# Shaping a nanobody against a Shewanella plasmid stabilisation system protein

This site on a plasmid stabilisation system protein from Shewanella mixes nonpolar side chains with lysines, arginines and acids, across both helices and strands. A binder has to cover the greasy surface while leaving charged groups and exposed backbone with either a partner or access to water.

Target sequence: MNNALEILYTEAFKADVKIAINWKSKVIGLAEARDLIKGLLRDIDNQIRLFPESGSQIDFVPIGVHYSALLKGDYRAVYKIEQDSSGKMTIYLLMFCHQRMDYQTLMRQRHMMKIMNK

Starting nanobody (VHH): QVQLVESGGGLVQPGGSLRLSCAASGFNIGNRLMGWYRQAPGKQRELVARFIPGLFAEYADSVKGRFTISGDNAKNTVYLQMNSLKPEDTAVYYCNAGTFGRSSGANAPDYWGQGTQVTVSS

Structure prediction before any mutation:
Amino acid sequence: MNNALEILYTEAFKADVKIAINWKSKVIGLAEARDLIKGLLRDIDNQIRLFPESGSQIDFVPIGVHYSALLKGDYRAVYKIEQDSSGKMTIYLLMFCHQRMDYQTLMRQRHMMKIMNK
Amino acid sequence: QVQLVESGGGLVQPGGSLRLSCAASGFNIGNRLMGWYRQAPGKQRELVARFIPGLFAEYADSVKGRFTISGDNAKNTVYLQMNSLKPEDTAVYYCNAGTFGRSSGANAPDYWGQGTQVTVSS
């Protein structure tokens, strides 16, 4: 693999992680929740670097936009892959949520809000 | 063009403090995993601290409670506050914009500064 790959943690993704830590901490304590979710982020980062296209496709997004989702433990990360003309791949981590949440509806709502606000 | 420039190293007595700075250009530190590594003479480079700015930090056991990583997104600068310094902290300290995990065979761009020398000696 000769092409560079970068993973960028968006502000929305980071906010979602903080919310997830807060909710999990009510069950297992703050230190333990931080350690658990830090480990999940490490696993997500590793899998994306090895197999960036292995995530499940989100089929209802607008034409020309490709979103992927990975499940790790009880949580899901939603990300987008962009590749420039030099072959550099940039991965944007967009959303992090519990597996029980309807992540496809949430991602659609966030995407539509972006379009309307522009 | 990506560049990381460390500063703030020097000679300090045991028990003293130093604050290292890493000024980044060509990218935004706020959406990346940022870290500090060190290399003592005759040893391999080792992780000291890393964080995703605004989330949480991770520290080597040998520096927990003494060192603090932080960032200033407006200045695009990462810091390492080093307190209660010991002779075994003597090393060249490197700033890094790199990977959160370790992944065999991945071509992840790792960006390194030139390093800043920290010497703890009486």

All structures and binding outcomes here are computed predictions, with no measurements behind them. Numbering runs sequentially along each chain and follows no antibody scheme. Each mutant is built on and compared with the incumbent, the best design so far, and substitutions are always in the binder.

## 1. P53R+A57P+R102K

In CDR2, the backbone of Pro53 hydrogen-bonds to target Lys14, and Ala57 grazes target Lys38. In CDR3, the backbone of Arg102 bonds to target Asn46. The mutant's predicted complex is likely looser than that of the starting design, which remains the incumbent.

Arg53 reaches target Ile7 and Tyr9 and forms a salt bridge with Asp45, but lies near the like-charged Arg49. The binder shifts, losing backbone bonds from its Gly30 and Asn31 to target Lys14 and Tyr9. These losses may outweigh the new contacts, though no single substitution can be blamed.

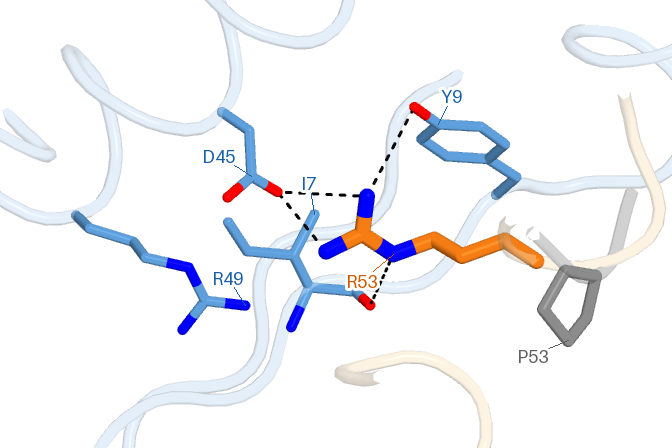
P53R with the old binder laid onto the new pose, showing the old side chain in gray, the new one in orange, and target Ile7, Tyr9, Asp45 and Arg49 in blue. Dashes in these pictures mark polar contacts in a single prediction; some don't hold up in repeat predictions, and the text doesn't count them.

## 2. S103T+A108V

In CDR3, Ser103 brushes target Asn46, Arg49 and Leu50, while Ala108 rests against that same arginine. The mutant's computed affinity, set against the incumbent, comes out about even, and neither substitution is kept.

Thr103 has no persistent contact, and Val108 meets target Arg49 as alanine does. The added methyl groups seem to cover little new surface.

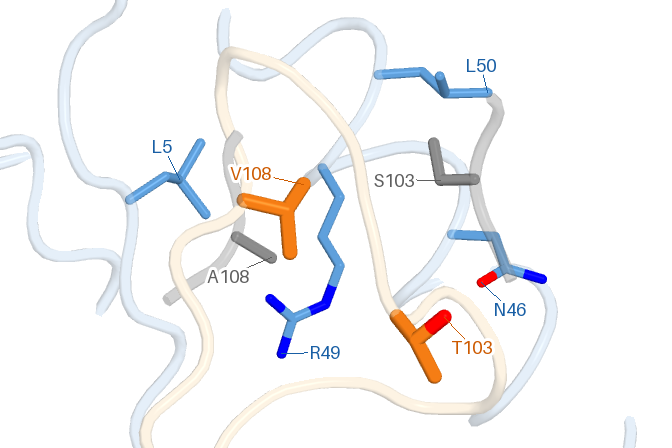
A108V and S103T beside target Leu5, Asn46, Arg49 and Leu50.

## 3. I52L+S103I+P109I

Ile52 in CDR2 lies against target Tyr9. In CDR3, Ser103 skims target Asn46, Arg49 and Leu50, and Pro109 sits on target Ala4 and Leu5. Modeled together, the substitutions appear to enhance binding, and this mutant becomes the incumbent.

Leu52 adds target Lys14 to its contacts, Ile103 settles onto target Asn46 and Leu50, and Ile109 extends to target Glu6 and Lys88. Broader packing is the likely reason, but the three contributions cannot be separated.

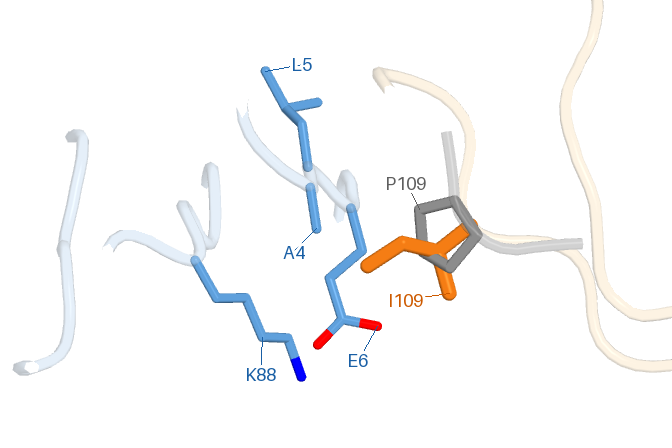
P109I with target Ala4, Leu5, Glu6 and Lys88.

## 4. L52F+N107D+Y111R

Leu52 contacts target Tyr9 and Lys14. In CDR3, Asn107 hydrogen-bonds to target Asn2 and pairs backbones with target Leu5, while Tyr111 just reaches target Glu6. The predicted complex is likely far looser than the incumbent's, and the mutant is dropped.

Phe52 keeps the same partners, but Asp107 and Arg111 hold no stable contact, and binder Ile109 leaves target Ala4. CDR3 appears to loosen from the target's N-terminal strand, perhaps because a charged aspartate is costly to remove from water there.

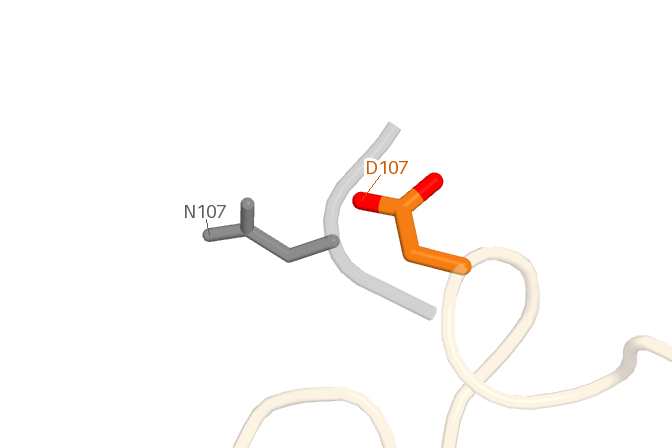
N107D with the old binder laid onto the new pose and no target residue close enough to draw.

## 5. I103V

Binder Ile103 rests on target Asn46 and Leu50. The valine mutant's predicted affinity comes out roughly level with the incumbent's, so isoleucine stays.

Val103 keeps both partners, and binder Asn31 gains packing against target Tyr9. Isoleucine's extra carbon seems dispensable at this end of the target helix.

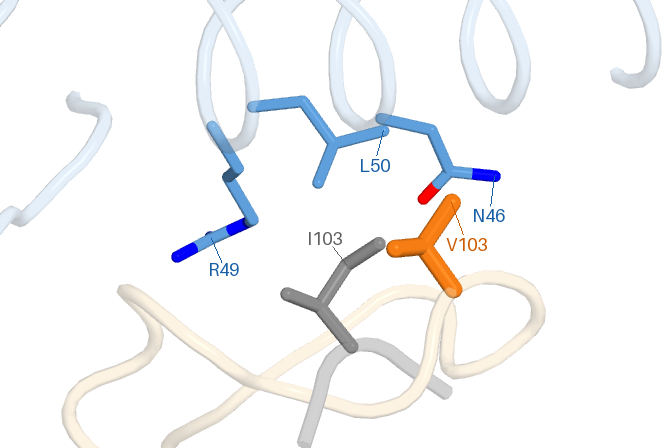
I103V beside target Asn46, Arg49 and Leu50.

## 6. I103V+N107G

Binder Ile103 touches target Asn46 and Leu50, and binder Asn107 engages target Asn2 and the backbone of Leu5. In the model, the pair appears to leave binding essentially unaffected, and the incumbent stands.

Val103 retains only target Asn46. Gly107 gives up target Asn2 but preserves the backbone bond to Leu5. Since Asp107 loses that bond in mutant 4, the main chain may matter more than the side chain here.

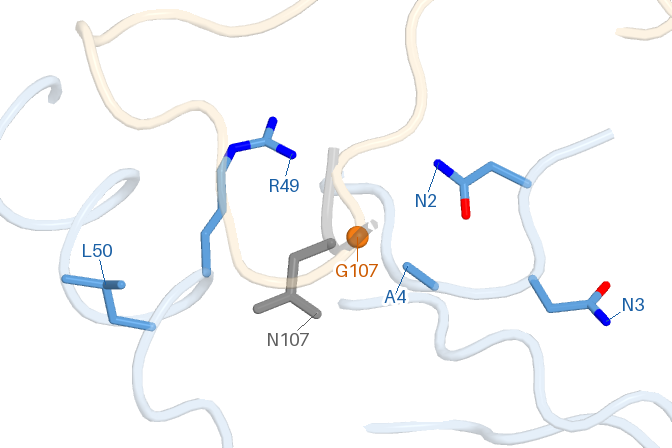
N107G with target Asn2, Asn3, Ala4, Arg49 and Leu50.

## 7. N31Q+G98Q+I109W

Asn31 in CDR1 touches target Leu8 and pairs backbones with target Tyr9. In CDR3, Gly98 grazes target Arg49, and Ile109 covers target Ala4, Leu5, Glu6 and Lys88. The modeled complex is likely looser than the incumbent's, so nothing carries forward.

Gln31 keeps its contacts, Gln98 finds no lasting partner, and Trp109 adds a hydrogen bond to the backbone of target Ala4. Further contacts appear elsewhere, so the contacts do not explain the decline.

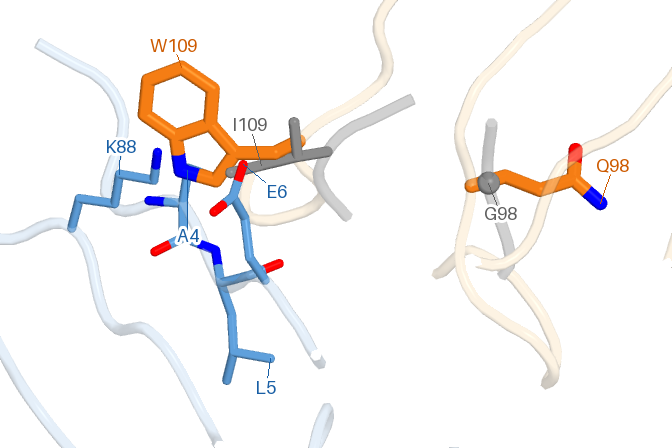
I109W and G98Q with target Ala4, Leu5, Glu6 and Lys88.

## 8. L33I+A108S

Leu33 in CDR1 has no consistent target contact, and Ala108 in CDR3 now only brushes target Leu5 and Arg49. The mutant's computed affinity comes out ahead, making it the new incumbent.

Ile33 reaches target Tyr9, and Ser108 hydrogen-bonds to target Arg49. Branching nearer the backbone may bring carbon against the aromatic ring, while the hydroxyl offers arginine an acceptor that alanine and valine side chains lack. Either or both could account for the gain.

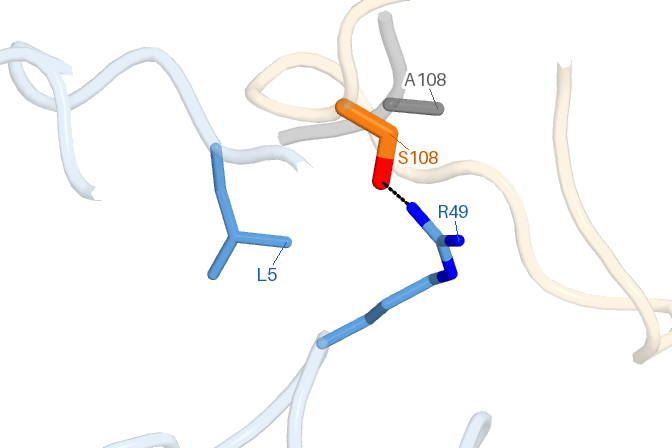
A108S beside target Leu5 and Arg49.

## 9. E58S+F100Q+S108Y

Glu58 in CDR2 forms a salt bridge with target Arg42. In CDR3, Phe100 lies across target Leu41, Arg42 and Asp45, and Ser108 bonds to target Arg49. This combination, as modeled, appears to impair binding and is set aside.

Ser58 bonds to target Lys38, and Tyr108 contacts target Leu5 and Arg49, bonding to the latter's backbone. Gln100 makes no steady contact. The new interactions probably cannot repay the lost salt bridge and aromatic packing.

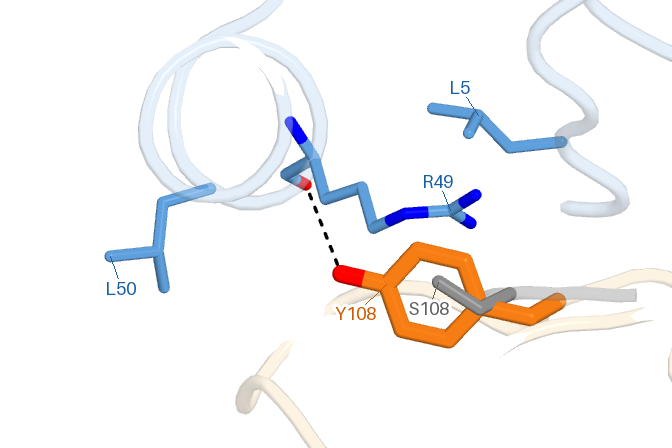
S108Y with target Leu5, Arg49 and Leu50.

## 10. P53I+R102T

The backbone of binder Pro53 bonds to target Lys14, while binder Arg102 now has no stable partner. The predicted complex is likely looser than with the incumbent, which is retained.

Ile53 trades that bond for packing against target Tyr9 and Lys14, and binder Leu52 moves from those residues to target Lys38. Thr102 gains a backbone bond to target Asn46. Proline's rigidity may organize CDR2, although both mutants that replace it carry other changes.

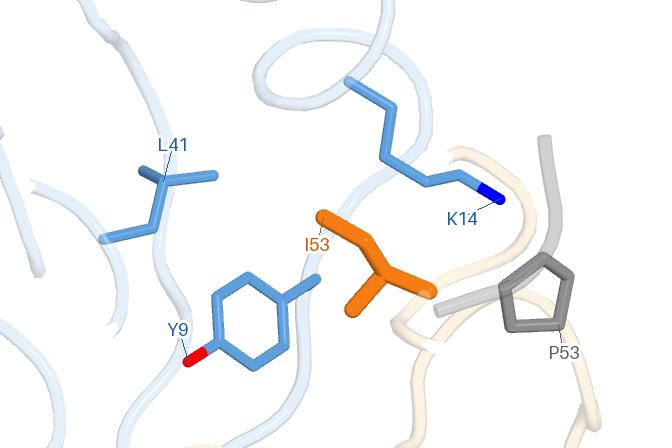
P53I with target Tyr9, Lys14 and Leu41, the old binder laid onto the new pose.

## 11. F100Y+G101P

In CDR3, Phe100 covers target Leu41, Arg42 and Asp45, and Gly101 lightly touches target Asn46. The mutant's expected affinity comes out behind the incumbent's, and both substitutions are dropped.

Tyr100 keeps target Arg42 and Asp45 but loses Leu41, and Pro101 has no persistent contact. A hydroxyl may suit the leucine's nonpolar surroundings poorly, or proline may restrict the loop.

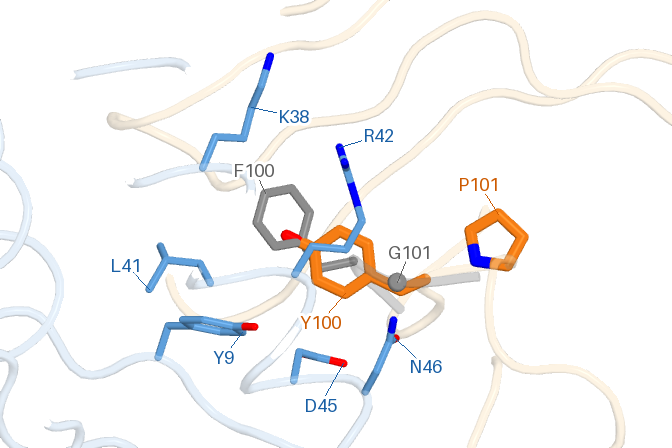
F100Y and G101P with target Tyr9, Lys38, Leu41, Arg42, Asp45 and Asn46.

## 12. L55I

Leu55 in CDR2 nestles among Lys14, Val17 and Lys18 on a target helix. The modeled substitution appears to leave binding about the same, and leucine stays.

Ile55 meets the same residues, as befits a side chain of equal size and similar greasiness. Binder Glu58 gains a salt bridge with target Lys38, while binder Phe56 loses target Val17, Ile21 and Arg34. These changes may offset each other.

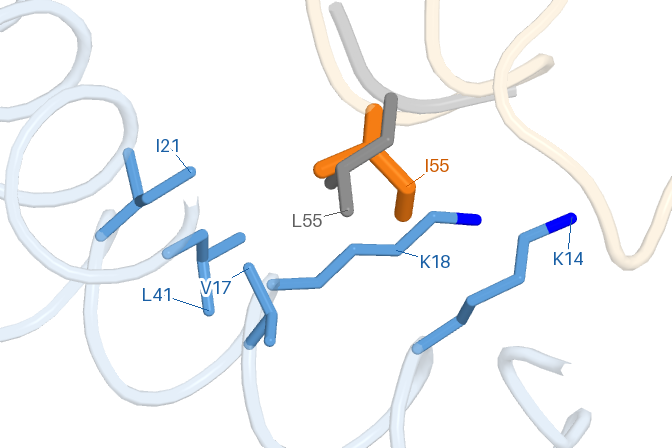
L55I among target Lys14, Val17, Lys18, Ile21 and Leu41.

## 13. R50S+F100Y+Y111F

Arg50 in CDR2 sits near the like-charged target Arg42. Binder Phe100 rests on target Leu41, Arg42 and Asp45, and binder Tyr111 skims target Glu6 and Lys88. The computed complex is likely looser, leaving the incumbent in place.

Ser50 and Phe111 make no lasting contact, and binder Asn31 and Thr99 lose packing against target Leu8 and Arg49, respectively. Tyr100 gains a backbone bond to target Arg42 but again loses Leu41. That recurrence casts suspicion on tyrosine, and any benefit from relieving the charge repulsion is hidden.

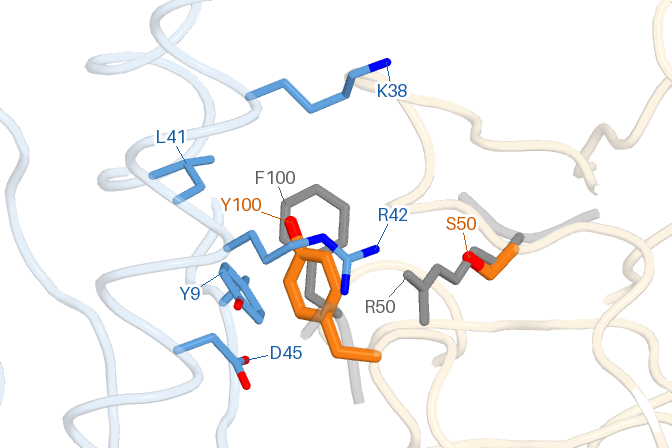
F100Y and R50S with target Tyr9, Lys38, Leu41, Arg42 and Asp45.

## 14. N31S

Asn31 in CDR1 lies against target Leu8 and Tyr9, pairing backbones with the latter. The serine mutant's predicted affinity comes out ahead, and it becomes the incumbent.

Ser31 keeps the backbone bond and the contact with target Leu8 but no longer packs against Tyr9. No new contact explains the gain, though a smaller side chain may fit more easily beside the strand.

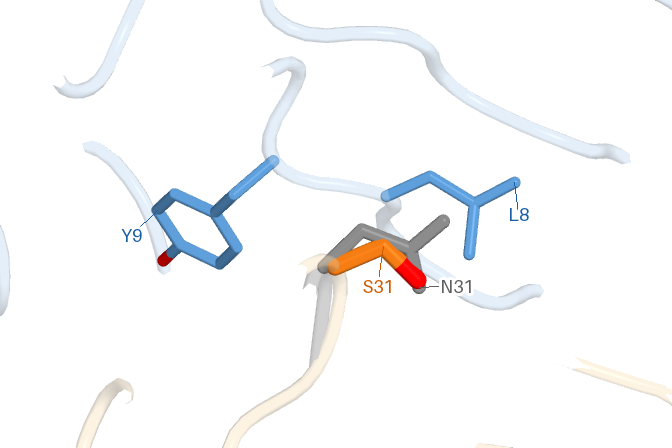
N31S beside target Leu8 and Tyr9.

## 15. L55W

Binder Leu55 sits among target Lys14, Val17 and Lys18. Modeled here, tryptophan appears to impair binding severely and is not kept.

Trp55 touches target Val17 and Leu41 but leaves both lysines. CDR3 also loses backbone bonds to target Arg42 and Asn2 and packing against Leu50. Since isoleucine is tolerated, the indole is probably too bulky, disturbing the fit across the interface.

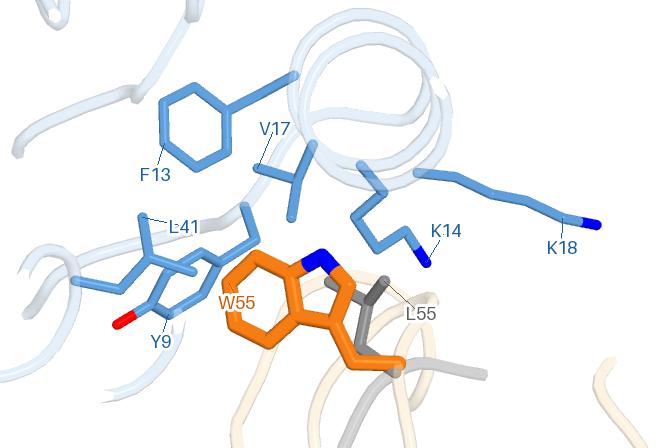
L55W with target Tyr9, Phe13, Lys14, Val17, Lys18 and Leu41.

## 16. L55Q+E58G+F100K

Binder Leu55 contacts target Lys14, Val17 and Lys18, binder Glu58 pairs with target Arg42, and binder Phe100 covers target Leu41, Arg42 and Asp45. The complex is predicted to be far looser, and the incumbent stands.

The mutant cannot be placed reliably on the target, so its contacts are unknown. Plausibly, removing nonpolar anchors and a salt bridge while adding positive charge near target Arg42 leaves too little to hold the helices.

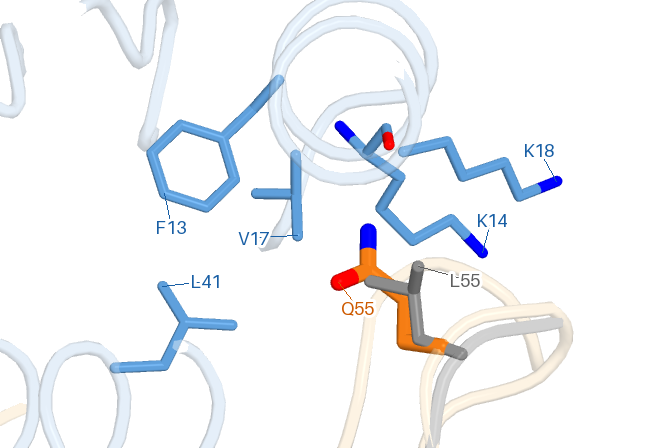
L55Q with the mutant laid onto the earlier design's pose, beside target Phe13, Lys14, Val17, Lys18 and Leu41.

## 17. G30S+I109L

Gly30 in CDR1 bonds through its backbone to target Lys14. Binder Ile109 covers target Ala4, Leu5, Glu6 and Lys88 and pairs backbones with Leu5. The modeled pair appears to impair binding and is not adopted.

Ser30 keeps its bond, but Leu109 has no steady contact, and other CDR3 contacts with target Asn2, Asn46 and Leu50 are lost. Isoleucine's β-branching may favor the extended backbone needed for strand pairing, though G30S could also contribute.

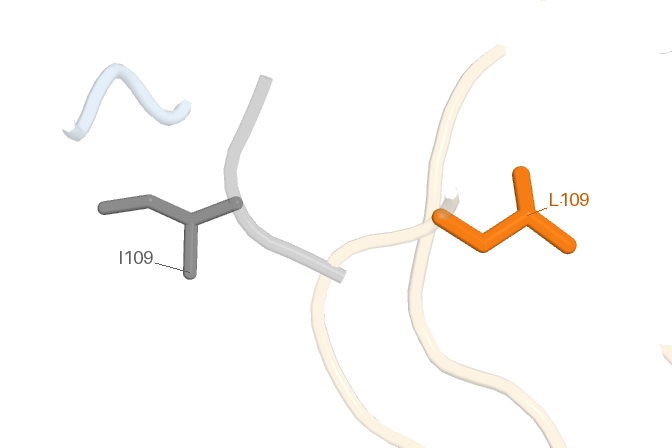
I109L with the old binder laid onto the new pose and no target residue near enough to draw.

## The resulting design

The best design overall is mutant 14, which carries N31S+L33I+I52L+S103I+A108S+P109I. It is predicted to bind far better than the starting nanobody, and its interface is modeled with confidence.

Final sequence: QVQLVESGGGLVQPGGSLRLSCAASGFNIGSRIMGWYRQAPGKQRELVARFLPGLFAEYADSVKGRFTISGDNAKNTVYLQMNSLKPEDTAVYYCNAGTFGRISGANSIDYWGQGTQVTVSS

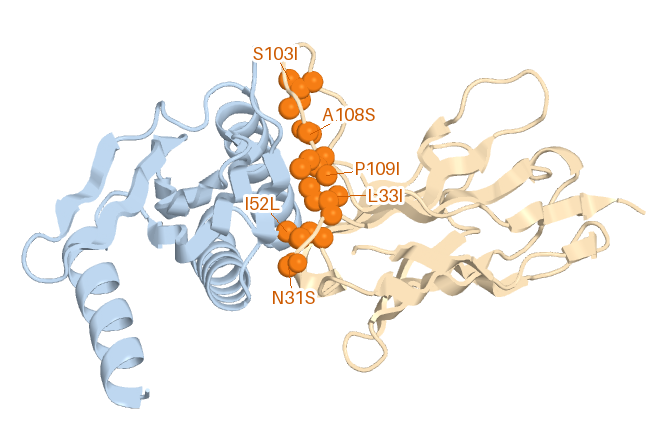
The whole final complex, with the target in pale blue, the binder in pale orange and side chains that differ from the start as orange spheres.

## What this target wants from a binder

On the target's helices, the predictions favor well-sized nonpolar side chains: leucine or isoleucine at binder position 55, Phe56 and Phe100 against target Leu41, and isoleucine or valine at binder position 103. Polar partners complement them, with binder Glu58 facing target Arg42 and binder Ser108 facing target Arg49.

Along the target's N-terminal strand, they favor backbone pairing from binder positions 31, 107 and 109, with a small serine at 31 and isoleucine at 109. Aliphatic binder residues Ile33 and Leu52 cover target Tyr9. Of the retained substitutions, only N31S shows its predicted benefit in isolation.

The predictions argue most directly against tryptophan's bulk at binder position 55. Less certainly, since these changes come in groups, they disfavor replacing binder Pro53, putting tyrosine, glutamine or lysine at 100, placing aspartate at 107, and using leucine or tryptophan at 109. Extra contacts alone do not ensure tighter predicted binding, especially when existing backbone bonds are lost.